# Mutating a minibinder against a PilZ domain protein

Our target was a PilZ domain-containing protein from Massilia, and the sequence used may represent just one domain of it.

Here is the target: MGDNVFNEQRLTQRKLLKVKALVAVEGCAPITVKTVDVGANGMCIVSPDPIQVGANAQLRFDLFVDGSMTTIDVRGRASYCILSHGDFKVGFNFLNLNLSGMTQLAKFMK

The site lay along the target's C-terminal helix and the loops beside it. Facing it was a minibinder of 68 residues.

Here is the starting design: SGLSRAEFRALLALFAENPSDESYRNFRRALREEARNPASGMTREELEEYERELEEFRRELREARRAQ

Folding the sequences together gives this model.
């Protein structure tokens, strides 16, 4: 047993994304949040308010890809919500990303 | 056409990062939805070719995982 901590839970690759985004939880007014990172299957955001795990929401955020800005609009489900530095880190899994969104995300992740 | 070969390869790479039944269904659904969009320019022949390639890619990944 070495003194190294192994992160053997290799998850999907994530890329830093630090932009403003909109999150509209079903039944609630939209809120502005800041993004943390994004990957093939979801993203992490920082919210001033907690979002219940399992909640469905509409997510809207911009990517800069191939020299231009593009907007991703996708449904997601909250998979975790953690208090962090006075705000809430919330993870979302994407539910029905369309082909255009998938393509832009694939280009962004390259 | 509505999806270039380079874009399709990038989508396959993204799928390979998390190849599950759900991600496969989402990818196939997205292809079929795009083909139904008259503005997309994707033909039935392109859809069929991409669906065959996706299914073969998925099968190859499943075989690789079983072989361990």
């Amino acid at each position: 047993m070495g003194d190294n901590v192994f992160n053997e839970q290799r998850l999907t690759q994530r890329k830093l994304l630090k932009v403003k985004a909109l999150v509209a939880v079903e039944g609630c007014a939209p809120i502005t949040v800041k993004t943390v990172d994004v990957g093939a299957n979801g993203m992490c955001i920082v919210s001033p308010d907690p979002i219940q795990v399992g909640a469905n929401a509409q997510l809207r955020f911009d990517l800069f890809v191939d020299g231009s800005m593009t907007t991703i609009d996708v449904r997601g489900r909250a998979s975790y919500c953690i208090l962090s530095h006075g705000d809430f880190k919330v993870g979302f899994n994407f539910l029905n990303l369309n082909l255009s969104g998938m393509t832009q995300l694939a280009k962004f992740m390259k | 056409s509505g999806l270039s070969r380079a874009e399709f390869r990038a989508l396959l790479a993204l799928f390979a990062e998390n190849p599950s039944d759900e991600s496969y269904r989402n990818f196939r659904r997205a292809l079929r939805e795009e083909a139904r969009n008259p503005a997309s320019g994707m033909t039935r022949e392109e859809l069929e070719e991409y669906e065959r390639e996706l299914e073969e890619f998925r099968r190859e990944l499943r075989e690789a995982r079983r072989a361990q």

On the target, the helix supplied L99, M102, T103, L105, A106, K107 and M109, while the loops added T12, Q13, A40, N41, L95 through N98, and K110. The binder met this surface with its first two helices and neighbouring loop residues.

Each mutant was made from the current lead, the best design up to that point, and compared with it. All the structures and binding outcomes you will see were estimated by computation, and none was measured.

## F27M+L31Y

We begin in the binder's second helix with F27M+L31Y, which made predicted binding far weaker. Binder F27 had only grazed target M102, while L31 had rested against target L99. The mutant could not be placed reliably on the target, so there were no new contacts to inspect. Tyrosine may have been too bulky beside L99, but the two mutations came together and we cannot divide the blame.

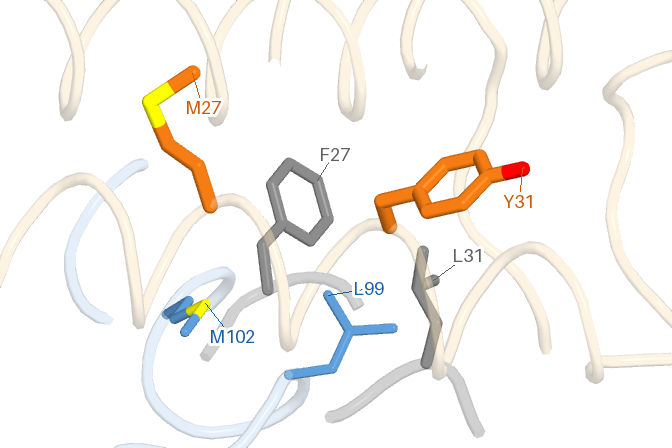
F27M+L31Y near target L99 and M102, with old side chains in gray, new ones in orange and target residues in blue. Each close-up shows one of several predicted models, with close polar atoms joined by dashes; the discussion ignores those that don't recur across predictions.

## L31N

With L31N alone, the modelled interface deteriorated severely. Asparagine is close to leucine in size, but it offered a polar amide where leucine had made a hydrophobic contact with target L99, and no convincing bound arrangement emerged. That suggests the nonpolar character of position 31 mattered. The starting design remained the current lead.

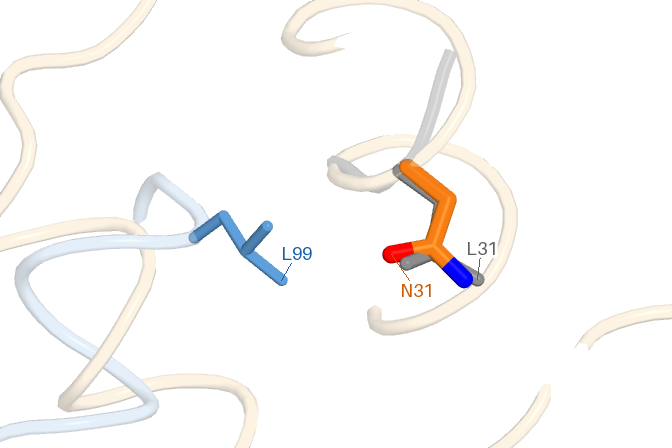
L31N beside target L99, with the mutant laid onto the earlier design's pose.

## N18D

Next came N18D, in the loop between the binder's first two helices, and computed binding went up. The asparagine had simply leaned on target N41, whereas the aspartate formed a hydrogen bond with it. Binder S23 gained a hydrogen bond to N41 too, although binder E7 lost its packing against target K107.

Aspartate keeps the shape of asparagine and is a strong hydrogen-bond acceptor, so it plausibly made a better partner for the N41 amide. This mutant became the current lead.

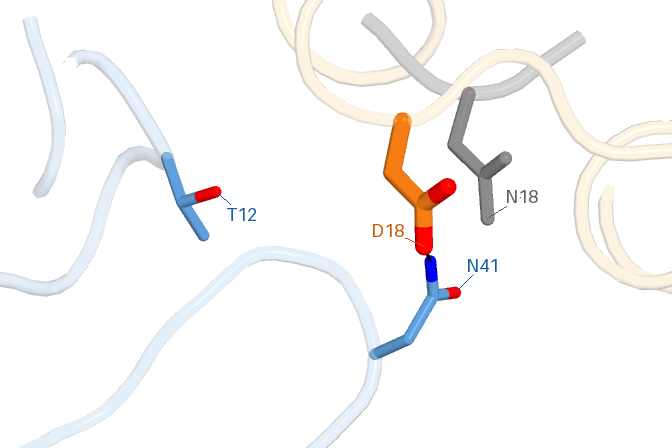
N18D with target T12 and N41.

## L3W

L3W, in the loop at the binder's N-terminus, sent computed binding sharply down. The tryptophan kept leucine's contact with target L99 and even added a hydrogen bond to target T103, but the whole binder shifted. Binder F15 now met target A40, L97 and M102, while binder E7 left T103 and binder L11 came away from L99 and M102.

Making room for the large ring apparently cost more than the new contacts returned. Notice that an extra hydrogen bond told us little about the interface as a whole.

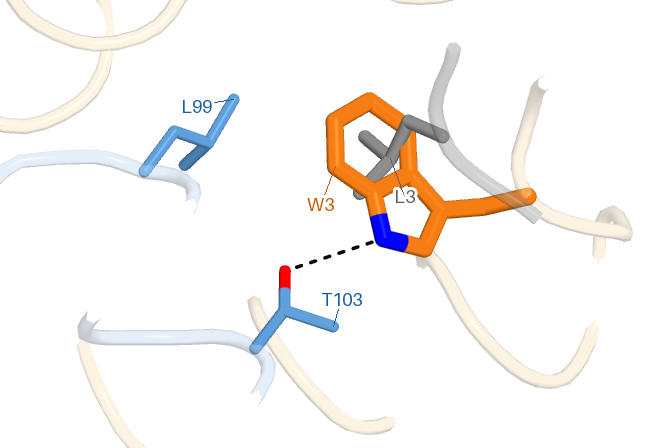
L3W with target L99 and T103, the old binder laid onto the new pose.

## S23D+R29K

Predicted binding was much weaker for S23D+R29K, both in the binder's second helix. S23 had hydrogen-bonded to target N41, and R29 had brushed target L95 and N96. Afterwards, the model found no trustworthy placement for the binder.

Aspartate cannot donate a hydrogen bond as the serine hydroxyl can, and it might also have repelled binder D18. Lysine keeps arginine's charge but has less reach. Either mutation, or both, could have been responsible.

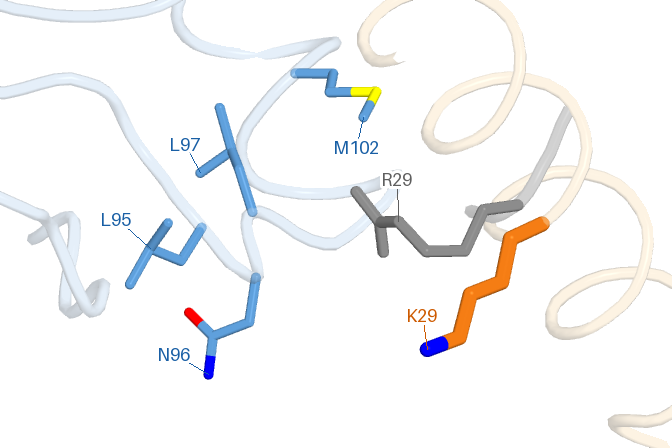
The R29K mutation with target L95, N96, L97 and M102.

## L11Y

In the binder's first helix, L11Y caused a steep deterioration of the modelled interface. The leucine had nestled among target L99, M102 and T103, and with tyrosine the binding geometry became uncertain. A likely reading is that this spot on the target helix suited an aliphatic side chain and had no room for a longer, rigid ring with a polar tip.

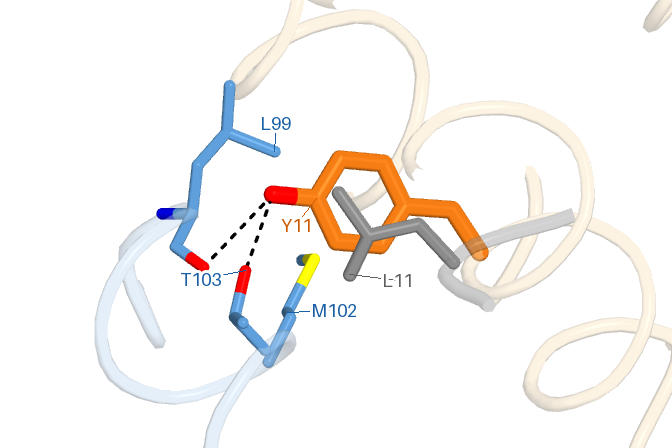
L11Y among target L99, M102 and T103.

## R29G

Computed binding went down with R29G. The binder's arginine had made only glancing contact with target L95 and N96. Glycine made no lasting contact, although its neighbour A30 picked up target N98.

Such light contacts hardly explain the loss. Glycine tends to destabilize helices, so the cost may have come from loosening the binder's second helix. The arginine stayed.

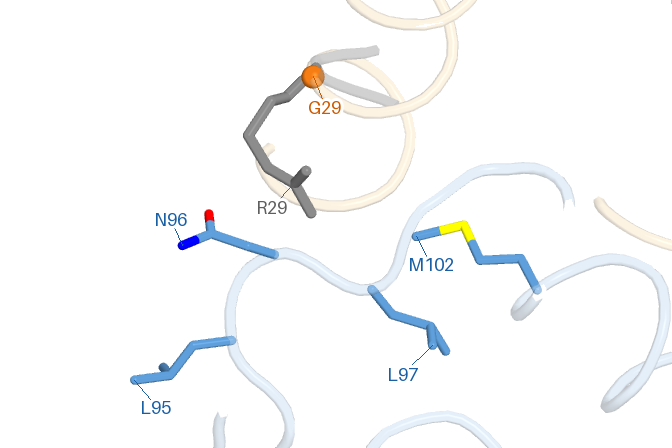
R29G near target L95, N96, L97 and M102.

## L14V+L31Q

L14V+L31Q changed one leucine in each of the binder's contacting helices, and predicted binding was far weaker. L14 had reached into a hydrophobic patch formed by target A40, L105, A106 and M109, while L31 had covered target L99. The mutant had no well-defined position on the target.

Valine may have been too short for the patch, and the polar glutamine recalled L31N. This pair alone could not tell us what valine cost.

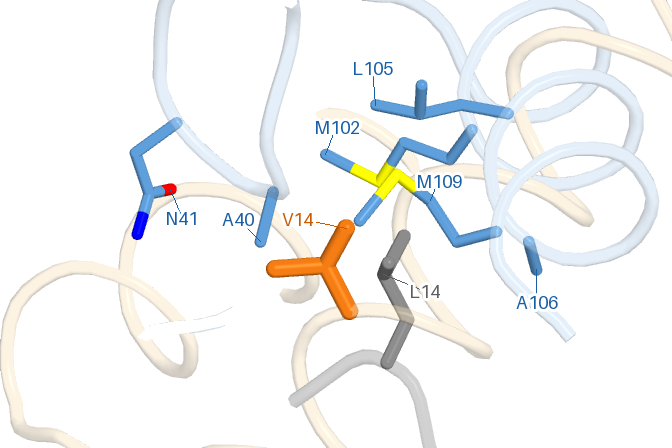
L14V with target A40, N41, M102, L105, A106 and M109, the mutant superimposed on the earlier design's pose.

## A10L

A10L, in the binder's first helix, left computed binding essentially unchanged. The alanine had scarcely reached target A106, whereas leucine lay against target K107 and K110. Lysines are flexible and usually exposed to solvent, so touching them may have offered little benefit. The current lead still carried only N18D.

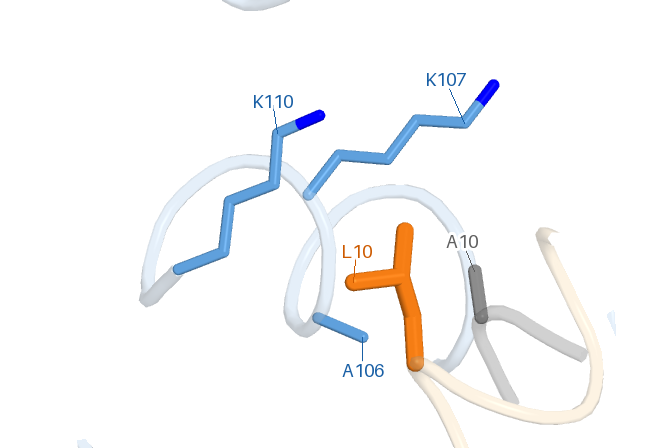
A10L with target A106, K107 and K110.

## E7D+E34A

With E7D+E34A, the modelled interface improved. In the binder's first helix, D7 kept the contact with target T103 and formed a salt bridge with target K107, a pairing that E7 had made in the starting design. In the second helix, A34 still touched target L99, as the glutamate had. Binder L11, meanwhile, lost its contact with L99.

The shorter acid may have positioned its charge better, and alanine may have helped by removing a charge beside a hydrophobic residue. Neither was tested alone, and both were carried forward in the new current lead.

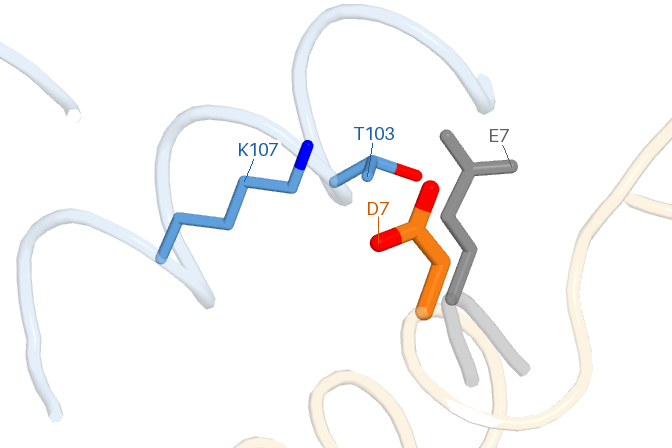
The E7D mutation with target T103 and K107.

## D18I

Back in the binder's loop, D18I brought computed binding down a long way. Isoleucine retained the aspartate's contact with target T12 but could not hydrogen-bond to target N41. Binder L14 also lost touch with target L105 and M109. I would infer that the polar link at position 18 helped seat the neighbouring helix in its hydrophobic patch.

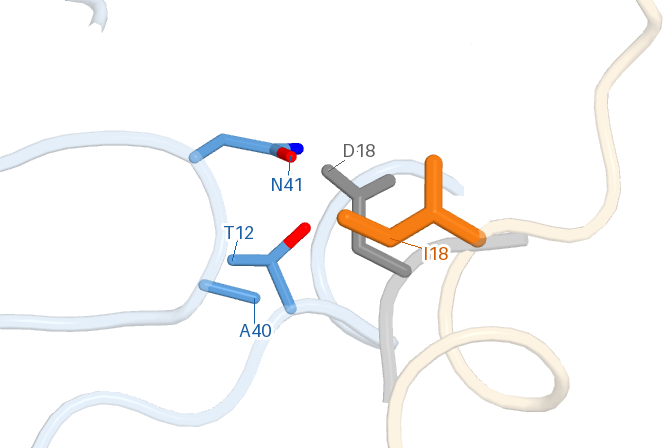
D18I with target T12, A40 and N41.

## L14R

The modelled interface deteriorated badly with L14R. The binder's leucine had sat among target A40, L105, A106 and M109, and the arginine mutant yielded no dependable complex. None of those target side chains can compensate a buried charge, so arginine was probably both too polar and too long for the space.

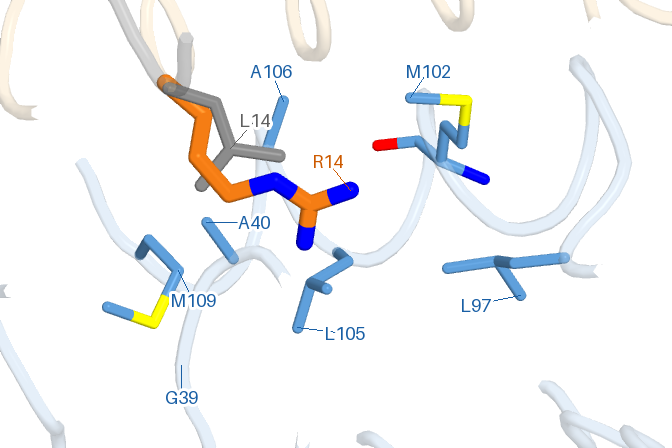
L14R with target G39, A40, L97, M102, L105, A106 and M109, the mutant overlaid on the earlier design's pose.

## E17L

At the end of the binder's first helix, E17L made predicted binding stronger. Glutamate had contacted target Q13. Leucine kept that contact and added target M109, which binder L14 also touched.

The mutation seems to have widened an existing hydrophobic patch, which may be why it helped when the leucine at position 10, lying against lysines, did not. E17L joined the current lead.

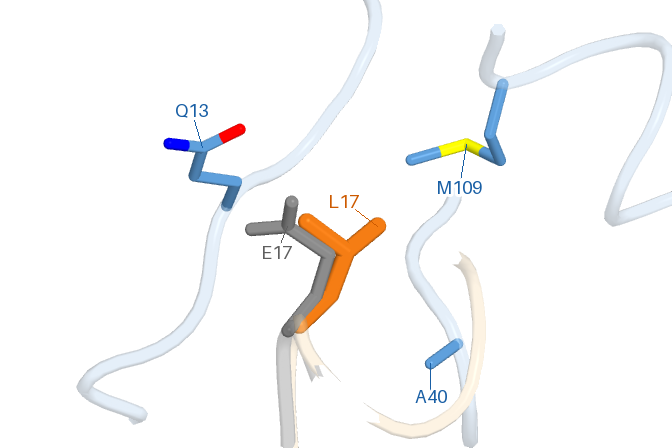
E17L with target Q13, A40 and M109.

## A10W+S23N

For A10W+S23N, computed binding dropped heavily. Binder A10 had been just within reach of target A106 and K110, and binder S23 had hydrogen-bonded to target N41. The mutant's placement was too uncertain to interpret.

Position 10 had accepted leucine, but tryptophan is considerably larger. Asparagine can form hydrogen bonds, though with a different reach from serine. We cannot say which mutation did the damage.

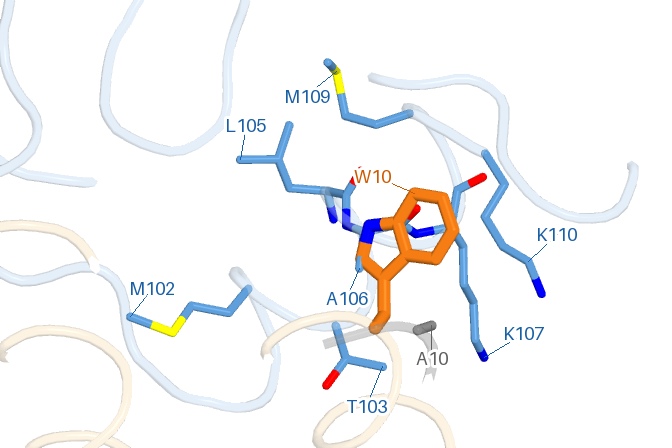
A10W with nearby target residues, including A106, K107 and K110, the mutant laid onto the earlier design's pose.

## A34L

A34L, in the binder's second helix, gave much weaker predicted binding. Alanine had touched target L99, yet offering L99 a larger hydrophobic partner left the binder without a credible docking position.

Size alone was not the explanation, since glutamate had fitted here earlier. Perhaps the branched leucine could not bend aside as glutamate could, but the contacts did not settle the question.

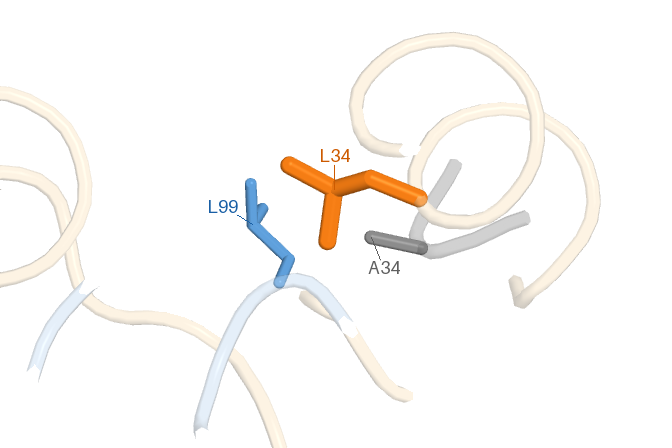
A34L beside target L99, with the mutant superimposed on the earlier design's pose.

## D18Y

With D18Y, the modelled interface deteriorated greatly. The binder's aspartate had touched target T12 and hydrogen-bonded to target N41, and the tyrosine mutant could not be positioned with any certainty. Tyrosine carries its hydroxyl at the far end of a large ring, probably too far out to replace that short link. The aspartate was kept.

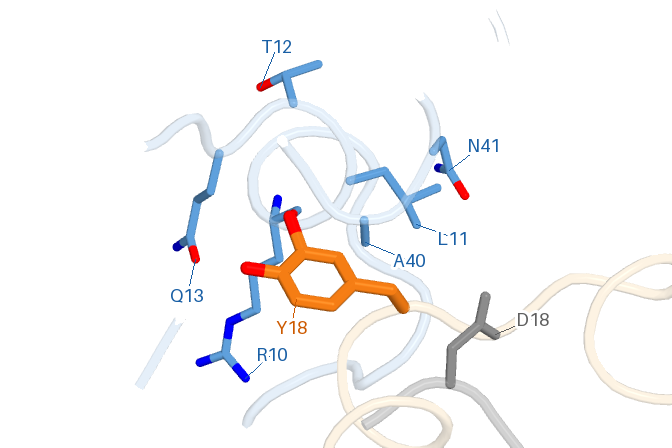
D18Y with target residues R10, L11, T12, Q13, A40 and N41.

## E7D+E17L+N18D+E34A

The best design overall carried E7D+E17L+N18D+E34A. Its predicted binding was far stronger than that of the starting design, and its interface was modelled with confidence.

Here is its sequence: SGLSRADFRALLALFALDPSDESYRNFRRALREAARNPASGMTREELEEYERELEEFRRELREARRAQ

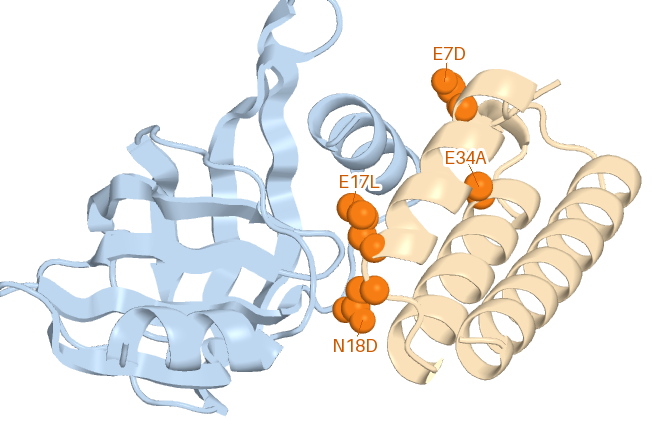
The whole final complex, with the target in pale blue, the binder in pale orange and the side chains of E7D+E17L+N18D+E34A as orange spheres.

So what did this target want from a binder? The predictions favored an aliphatic centre. Binder L11 lay against target L99, M102 and T103, binder L14 filled the patch of A40, L105, A106 and M109, and binder L17 extended the cover over M109 and Q13. Binder L3, A30, L31 and A34 gathered around target L99.

Around that centre, the predictions favored mostly short polar side chains with specific partners. Binder D18 and S23 hydrogen-bonded to target N41, and binder D7 paired with target K107, although D7's benefit was seen only together with A34. At binder position 29, arginine was preferred to glycine, and in the final model it hydrogen-bonded to the backbone of target L97.

The predictions argued against large aromatics at binder positions 3, 11 and 18, arginine at 14, a polar amide at 31, leucine at 34, and trading the hydrogen bond at 18 for a hydrophobic side chain. They favored keeping the central leucines, matching the polar partners at the rim, and adding hydrophobic surface beside target M109.